A methionine in a loop near the N terminus marks this binding site on the nascent polypeptide-associated complex protein of the Asgard archaea, offering a partner both a nonpolar side chain and a backbone to hydrogen bond with. The binder is a 63-residue minibinder. All structures and binding changes described here come from a computational model that evaluates predicted interfaces, and none is measured.

Target sequence: MSGRRPMSPRDAKRMQARMRQIELEGVEEVIIRFADKETVIYPTTVMKAFVPGMMESDTFQIVGPGTDRPRGTEEGVAAGVNYTDSDVELVMAQAGVSKEEAQKALEEENGDLAGAIVRLKSK

Starting binder sequence: SEKYFSDEDLARLVLAFMAEKLLQLMIRKVPDKGSPKGIALMRALAATQQEIKDLFDKNENQP

Computed backbone of the complex, before any changes:
């Protein structure tokens, strides 16, 4: 309700001078998760803005196209799956097999990459 | 002579500070500043800086 101190022009100029922005490099996606959906953003720029000693929270600025999707659609890490799409691709490349064969081997080996590759190479 | 910002004017000011720094970064990343995108970003930066000045001027003038 109340008790916060209003900000004078002098305080606002100090905030302006002390504001820091850091670009977050290498961000591939930003996910905003709601109860029933996710907004996925493939950012061209992600900035973190903060004011030491004057703001309690950081602010993130995200620039890029956003797309909504139903919640819980992460592939390869769903309940009962112990491997990712990257794991499947590695098995395909190393063992020289199709995606379906790589997936089956990973399922049989409970996500063990080395075990799946050995199984496939041993015929 | 010193007056406090209203909540609305303070919110506008904070957002303008953040927009200014983001716009400066985006302008630095534009390969051709003479392109339509570069010109639009520089125009937006100038407008943002003017809003900051206007907000400070508004709160320094006596009502």
């Amino acid at each position: 309700m109340s008790g916060r101190r209003p900000m004078s022009p002098r305080d606002a100029k100090r905030m302006q001078a002390r504001m820091r922005q850091i670009e977050l490099e290498g961000v591939e996606e930003v996910i905003i998760r709601f109860a029933d959906k996710e907004t996925v953003i493939y950012p061209t720029t992600v900035m973190k803005a903060f004011v030491p000693g004057m703001m309690e929270s950081d602010t993130f600025q995200i620039v890029g196209p956003g797309t909504d999707r139903p919640r819980g659609t992460e592939e390869g890490v769903a309940a009962g799956v112990n491997y990712t799409d990257s794991d499947v691709e590695l098995v395909m490349a190393q063992a020289g097999v199709s995606k379906e064969e790589a997936q089956k081997a990973l399922e049989e080996e409970n996500g063990d990459l080395a075990g799946a590759i050995v199984r496939l190479k041993s015929k | 002579s010193e007056k406090y910002f209203s909540d609305e004017d303070l919110a506008r000011l904070v957002l303008a500070f953040m927009a200014e720094k983001l716009l400066q970064l985006m302008i630095r990343k534009v390969p051709d500043k003479g392109s339509p995108k570069g010109i639009a970003l520089m125009r937006a930066l100038a407008a943002t800086q003017q809003e900051i000045k206007d907000l400070f001027d508004k709160n320094e003038n006596q009502p």

At the start, binder F5 pairs backbone to backbone with that methionine, target M7. The binder's first helix runs past target M15 and M19 onto a sheet bearing M47 and Q61, while its second helix meets target P9, A12 and K13. Each round mutates the parent, meaning the best design so far.

Round 1 makes L15Q, which leaves the predicted stability of the complex about the same. Neither leucine nor glutamine at this first-helix position keeps a steady contact with the target, which may explain the indifference to polarity. The parent is retained.

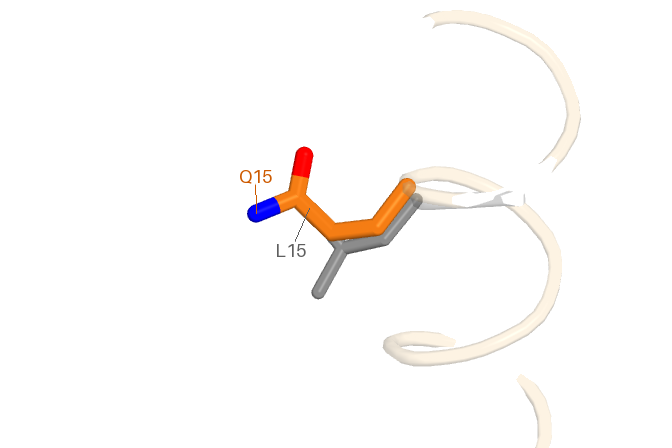
L15Q is shown with the old side chain gray and the new one orange; target residues, blue in close-ups, are too distant to appear here. The close-ups each come from a single predicted structure, whose polar contacts are dashed; the discussion ignores those that don't recur across predictions.

Round 2 combines Y4H and L25R and is predicted to destabilize the complex. In the parent, Y4 lies against target P6, M7 and S8, and L25 against target E23 and M47. The variant cannot be placed reliably on the target. A smaller ring at the loop or a charge beside M47 could be responsible, and neither mutation is kept.

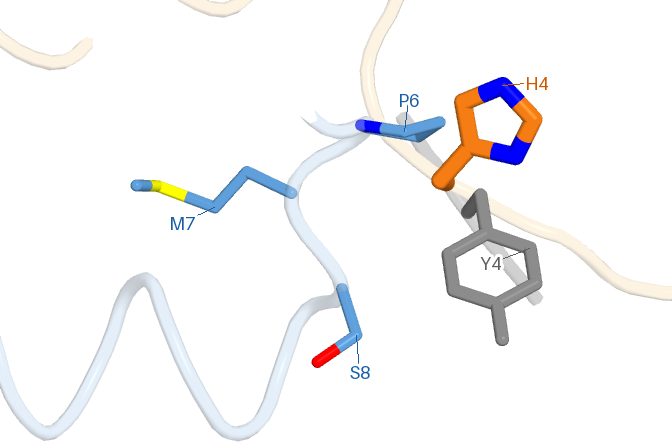
Y4H is shown with target P6, M7 and S8.

In round 3, F56D is predicted to destabilize the complex. The parent's ring extends from the second helix to target P9, A12 and K13, whereas the variant has no dependable binding geometry. Aspartate probably cannot replace that nonpolar cover, even with a lysine nearby, and F56 stays.

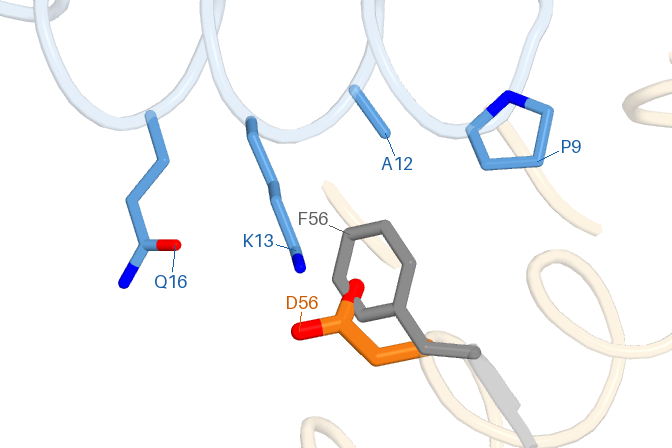
F56D is shown with target P9, A12, K13 and Q16.

Round 4 introduces L25V, and the prediction is a more stable complex. Leucine touches target E23 and M47, while valine touches only M47. Binder L22 now also reaches M47, and binder K29 gains a hydrogen bond to the backbone of target T44, although binder E2 loses its salt bridge to target R10. The shorter side chain may let the first helix settle against the sheet. This variant becomes the parent.

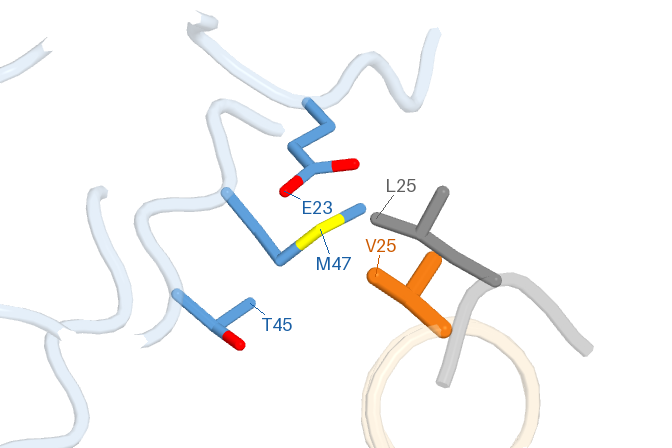
L25V is shown with target E23, T45 and M47.

V25W and F56M, paired in round 5, are predicted to destabilize the complex. Tryptophan spreads over target E23, T45 and M47, and methionine keeps target A12 and K13 but loses P9. New contacts appear, including a hydrogen bond from binder E20 to target Q16, yet binder M18 leaves target A49 and binder L22 leaves target T45 and V63. The bulky ring may shift the helix, though its effect cannot be separated from that of F56M. Both are dropped.

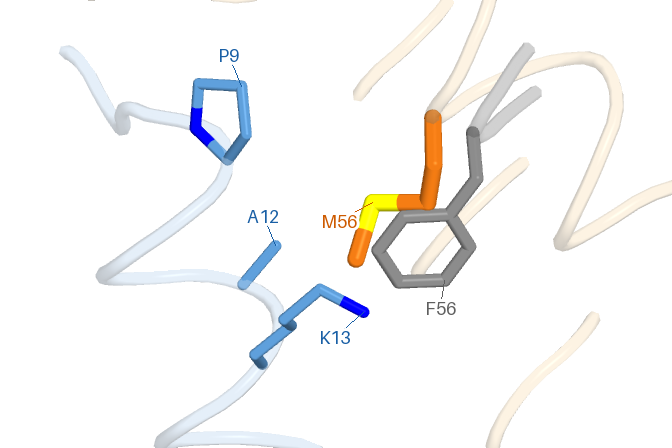
F56M is shown with target P9, A12 and K13.

Round 6 tests M18N with F56L, a pair predicted to destabilize the complex strongly. The parent's M18 rests on target M19, A49 and T59, and its F56 on target P9, A12 and K13. No reliable arrangement emerges for the variant, plausibly because both helices give up nonpolar surface at once. The parent stands.

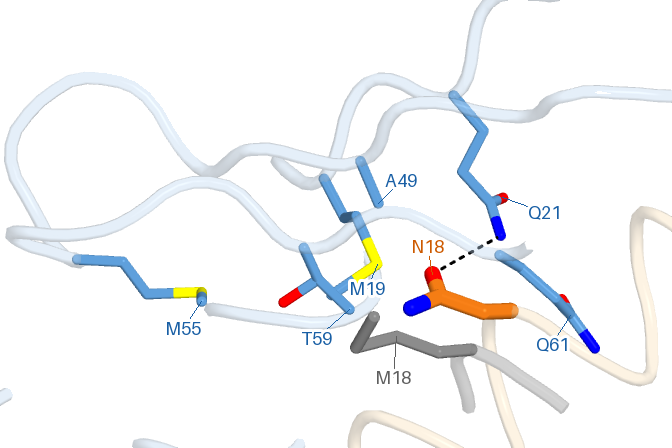
M18N is shown with target M19, Q21, A49, M55, T59 and Q61.

With K3R and E60L in round 7, predicted stability hardly changes. Binder residue 3 only grazes the target around S8 and P9 in either form. Leucine at 60 preserves the contact with target P9 but gives up the salt bridge to target K13, suggesting that this charge pair matters little. Neither mutation is carried forward.

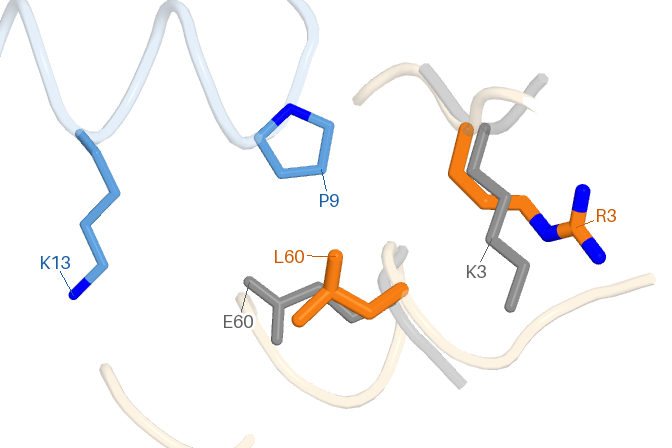
E60L and K3R are shown with target P9 and K13.

Round 8 joins K3R to L13F and is predicted to destabilize the complex. The parent's K3 and L13 are both marginal, the latter just brushing target A12, and the variant's placement is too uncertain for contacts to explain the loss. Since K3R is tolerated in round 7, suspicion falls on the larger ring at 13, though it is not tested alone. The parent is unchanged.

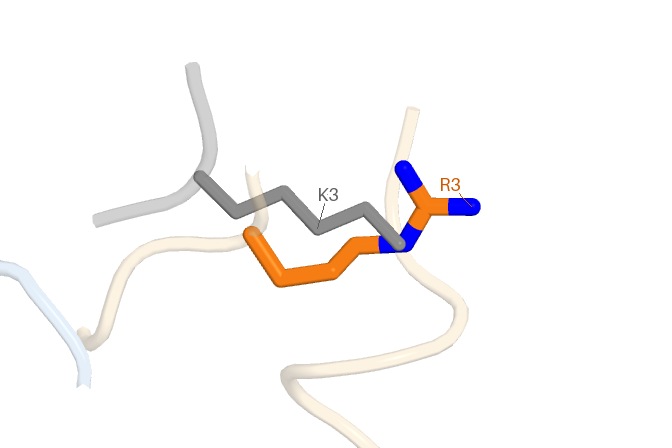
K3R is shown, with no target residue near enough to draw.

Round 9 brings Y4N and K21E, with little net effect on predicted stability. Asparagine stays against target P6 and M7 and replaces packing against target S8 with a hydrogen bond to its backbone. Glutamate touches target Q21 as lysine does, and binder E2 picks up target P9. The interface appears to absorb both mutations, but neither is adopted.

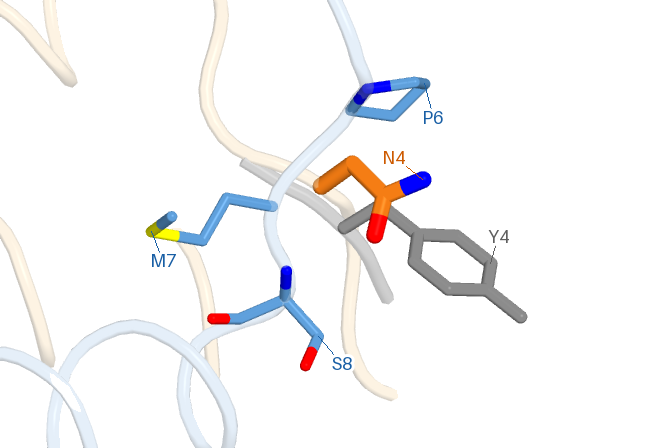
Y4N is shown with target P6, M7 and S8.

M18L, in round 10, is predicted neither to stabilize nor to destabilize the complex appreciably. Methionine packs against target M19, A49 and T59, while leucine only skims target M19, Q21, A49 and Q61. Considered alongside round 6, this suggests that nonpolar character matters more here than exact fit. The parent keeps M18.

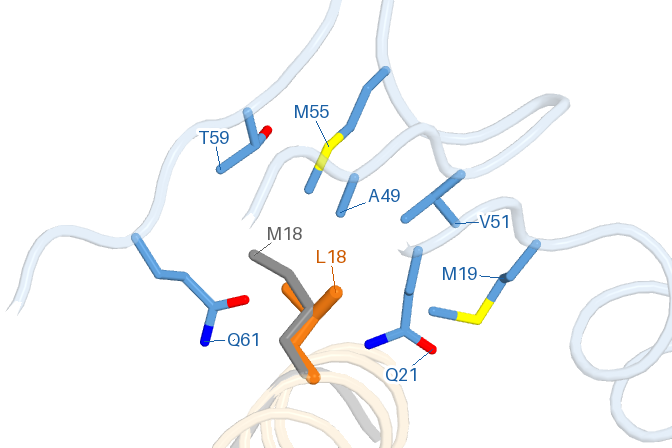
M18L is shown with target residues including M19, A49, T59 and Q61.

For Y4V with L13V in round 11, the model predicts a destabilized complex. Valine at 4 retains the tyrosine's contacts with target P6, M7 and S8, and valine at 13 loses only a faint touch on target A12. These small differences do not readily explain the result, and the pair is set aside.

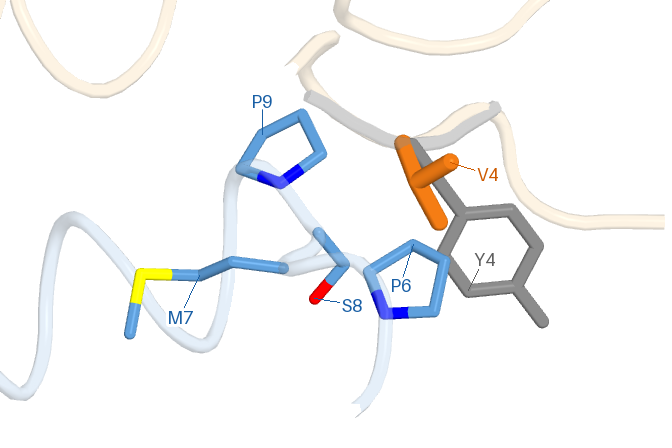
Y4V is shown with target P6, M7, S8 and P9.

Round 12 makes K3Q, and predicted stability stays level. Glutamine, like lysine, sits at the fringe of target S8 and P9, so the charge at this binder loop position seems to contribute little. The parent carries on.

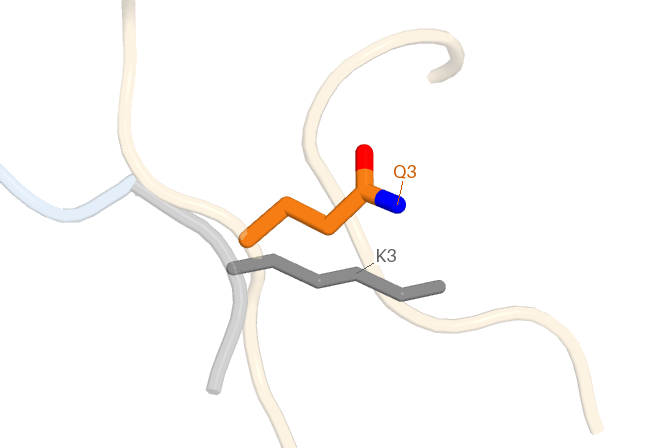
K3Q is shown, with no target residue near enough to draw.

In round 13, L22I and V25A together are predicted to destabilize the complex. Binder L22 spans target T45, M47, Q61 and V63, but isoleucine holds only M47 and Q61, and alanine at 25 scarcely reaches target Q21 and M47. Binder E20 gains a hydrogen bond to target Q16, while binder M18, M26 and K29 lose target A49, V63 and the T44 backbone, respectively. Altered branching and reduced bulk probably loosen the fit along the sheet. Both mutations are discarded.

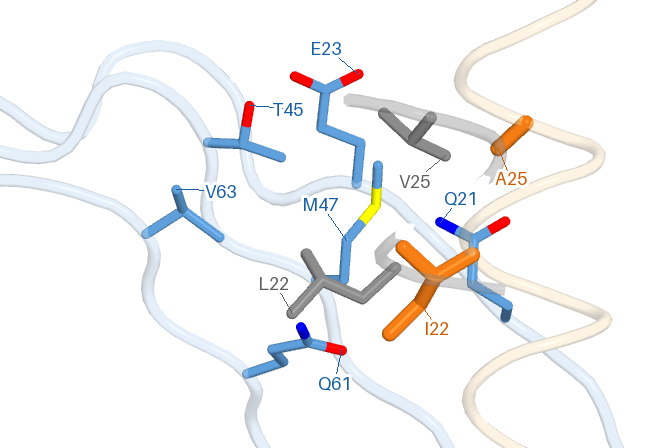
L22I and V25A are shown with target Q21, E23, T45, M47, Q61 and V63.

Round 14 tests K21Y, which is predicted to destabilize the complex. Both side chains lie against target Q21, so the contacts give no clear cause. A rigid ring may suit this spot less well than a flexible chain. Lysine remains.

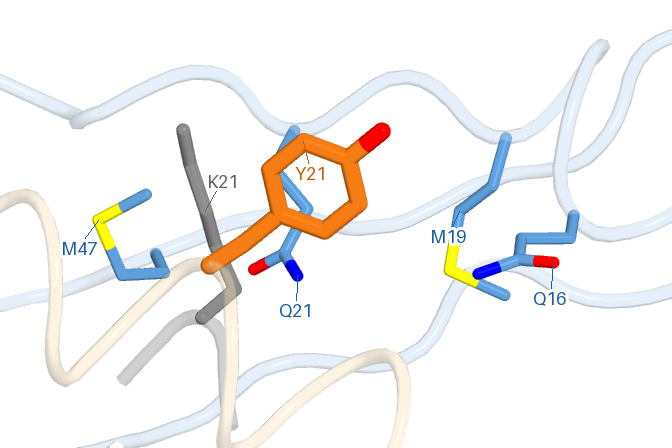
K21Y is shown with target Q16, M19, Q21 and M47.

Round 15 combines L15Q and A19D and is predicted to stabilize the complex. Binder residue 15 goes from no steady contact to a light touch on target Q61, and aspartate at 19 forms a hydrogen bond to Q61, which alanine merely brushes. A carboxylate is a good acceptor for a glutamine amide. Because L15Q alone is neutral on the earlier parent, A19D is the likelier source of the gain. Both mutations enter the parent.

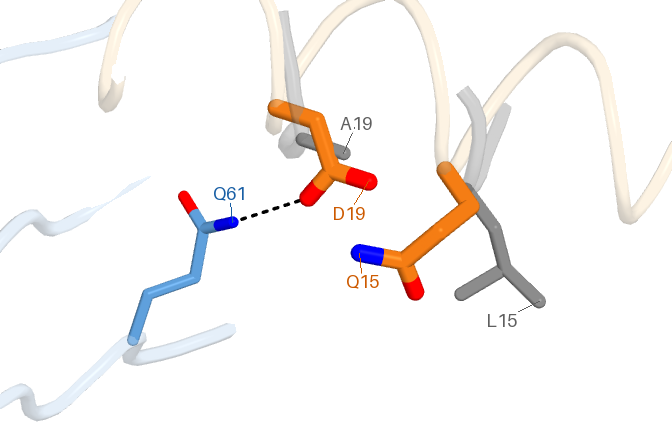
A19D and L15Q are shown with target Q61.

L22H and K29I follow in round 16, where a large destabilization is predicted. Histidine gives up the leucine's patch of target T45, M47, Q61 and V63 and only grazes target Q21. Isoleucine loses the lysine's salt bridge to target E23 and its hydrogen bonds to target T45 and the T44 backbone. Binder D19 and M26 also let go of the sheet, despite gains at target A12 and Q16. This end of the helix appears to lose its nonpolar and polar anchors together, and the parent is retained.

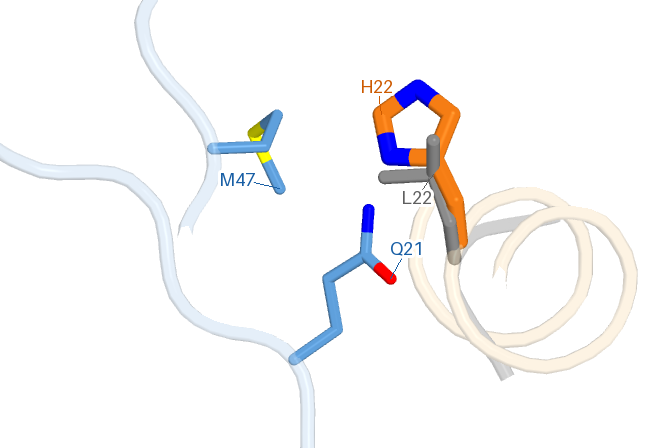
L22H is shown with target Q21 and M47, the old binder overlaid on the new pose.

Round 17 pairs Y4V with N59V and is predicted to stabilize the complex strongly. Valine at 4 contacts target P6 and M7, as tyrosine does in this parent. On the second helix, valine at 59 packs against target P9, which asparagine hardly reaches. A nonpolar side chain against the proline ring is a plausible source of the gain, especially as Y4V belongs to an unfavorable pair in round 11, but neither mutation is isolated. Both are carried forward.

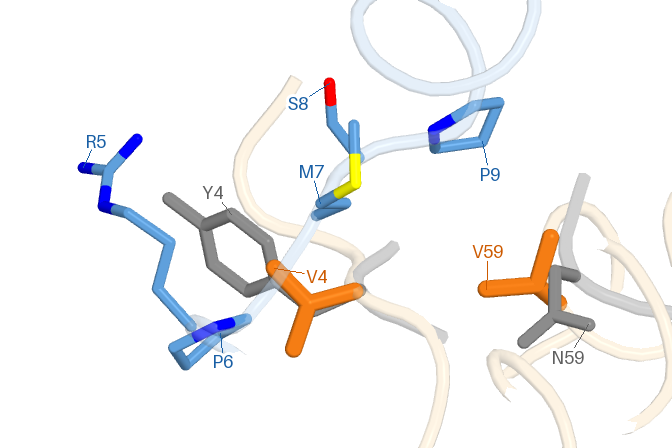
Y4V and N59V are shown with target R5, P6, M7, S8 and P9.

In round 18, V4D and K21Q are predicted to destabilize the complex sharply. Aspartate keeps target P6 and M7 and adds a hydrogen bond to the backbone of target S8, and the binder's new glutamine still touches target Q21. Binder E60 loses target P9, which seems too little to explain so large a drop. The cost of stripping water from a carboxylate may contribute. The parent stays.

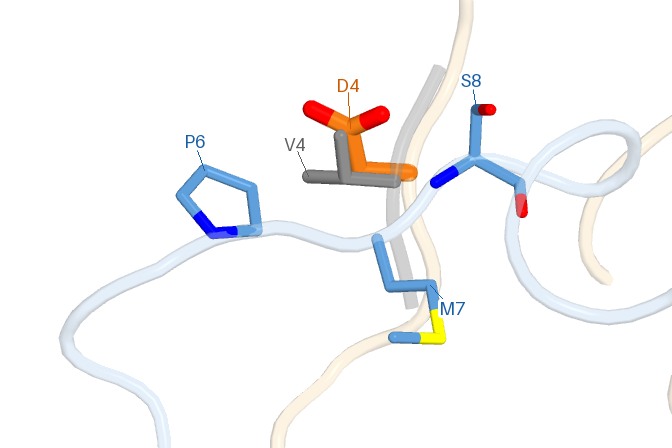
V4D is shown with target P6, M7 and S8.

Round 19 introduces K3L and V14E, giving a complex predicted to be far less stable. The parent's K3 only skirts target M7, S8 and P9, whereas its V14 sits against target M15. The variant has no trustworthy placement. A charge facing that methionine is the more plausible cause, although the two mutations are not separated, and neither is kept.

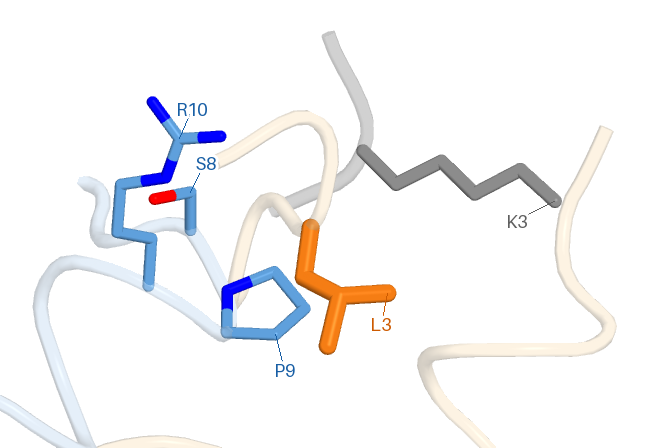
K3L is shown with target S8, P9 and R10, the variant overlaid on the earlier design's pose.

The best design overall is the round 17 variant. It differs from the start by Y4V, L15Q, A19D, L25V and N59V and is predicted to form a far more stable complex, with a confidently modelled interface.

Final binder sequence: SEKVFSDEDLARLVQAFMDEKLLQVMIRKVPDKGSPKGIALMRALAATQQEIKDLFDKVENQP

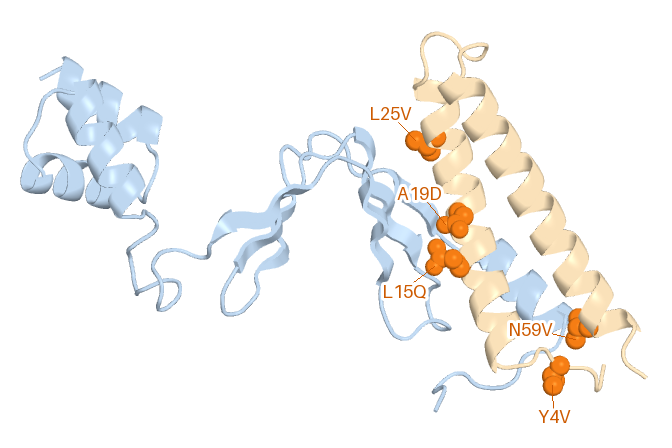
The whole final complex is shown with the target pale blue, the binder pale orange and side chains that differ from the start as orange spheres.

The predictions favor a binder that covers this methionine-rich surface with nonpolar side chains and adds polar partners at the edges. At the target's N-terminal loop, binder F5 supplies the backbone pairing with M7, supported by V4 and L10. Along the target helix and the loop after it, binder V14, F17 and M18 cover M15, Q16 and M19, with leucine tolerated at 18. From the second helix, the favored design places phenylalanine at 56 and valine at 59 around target P9. On the sheet, the predictions favor leucine at binder position 22, a compact valine at 25 beside target M47, aspartate at 19 for target Q61, and lysine at 29 for target E23, T44 and T45.

They disfavor aspartate at binder position 56 and tyrosine at 21. Paired mutations, whose individual effects are less certain, also argue against polar or charged residues at 14, 18 and 22, very large or very small residues at 25, resizing L13, and aspartate at 4 together with glutamine at 21. Binder positions 3 and 15 appear to have little influence on predicted binding.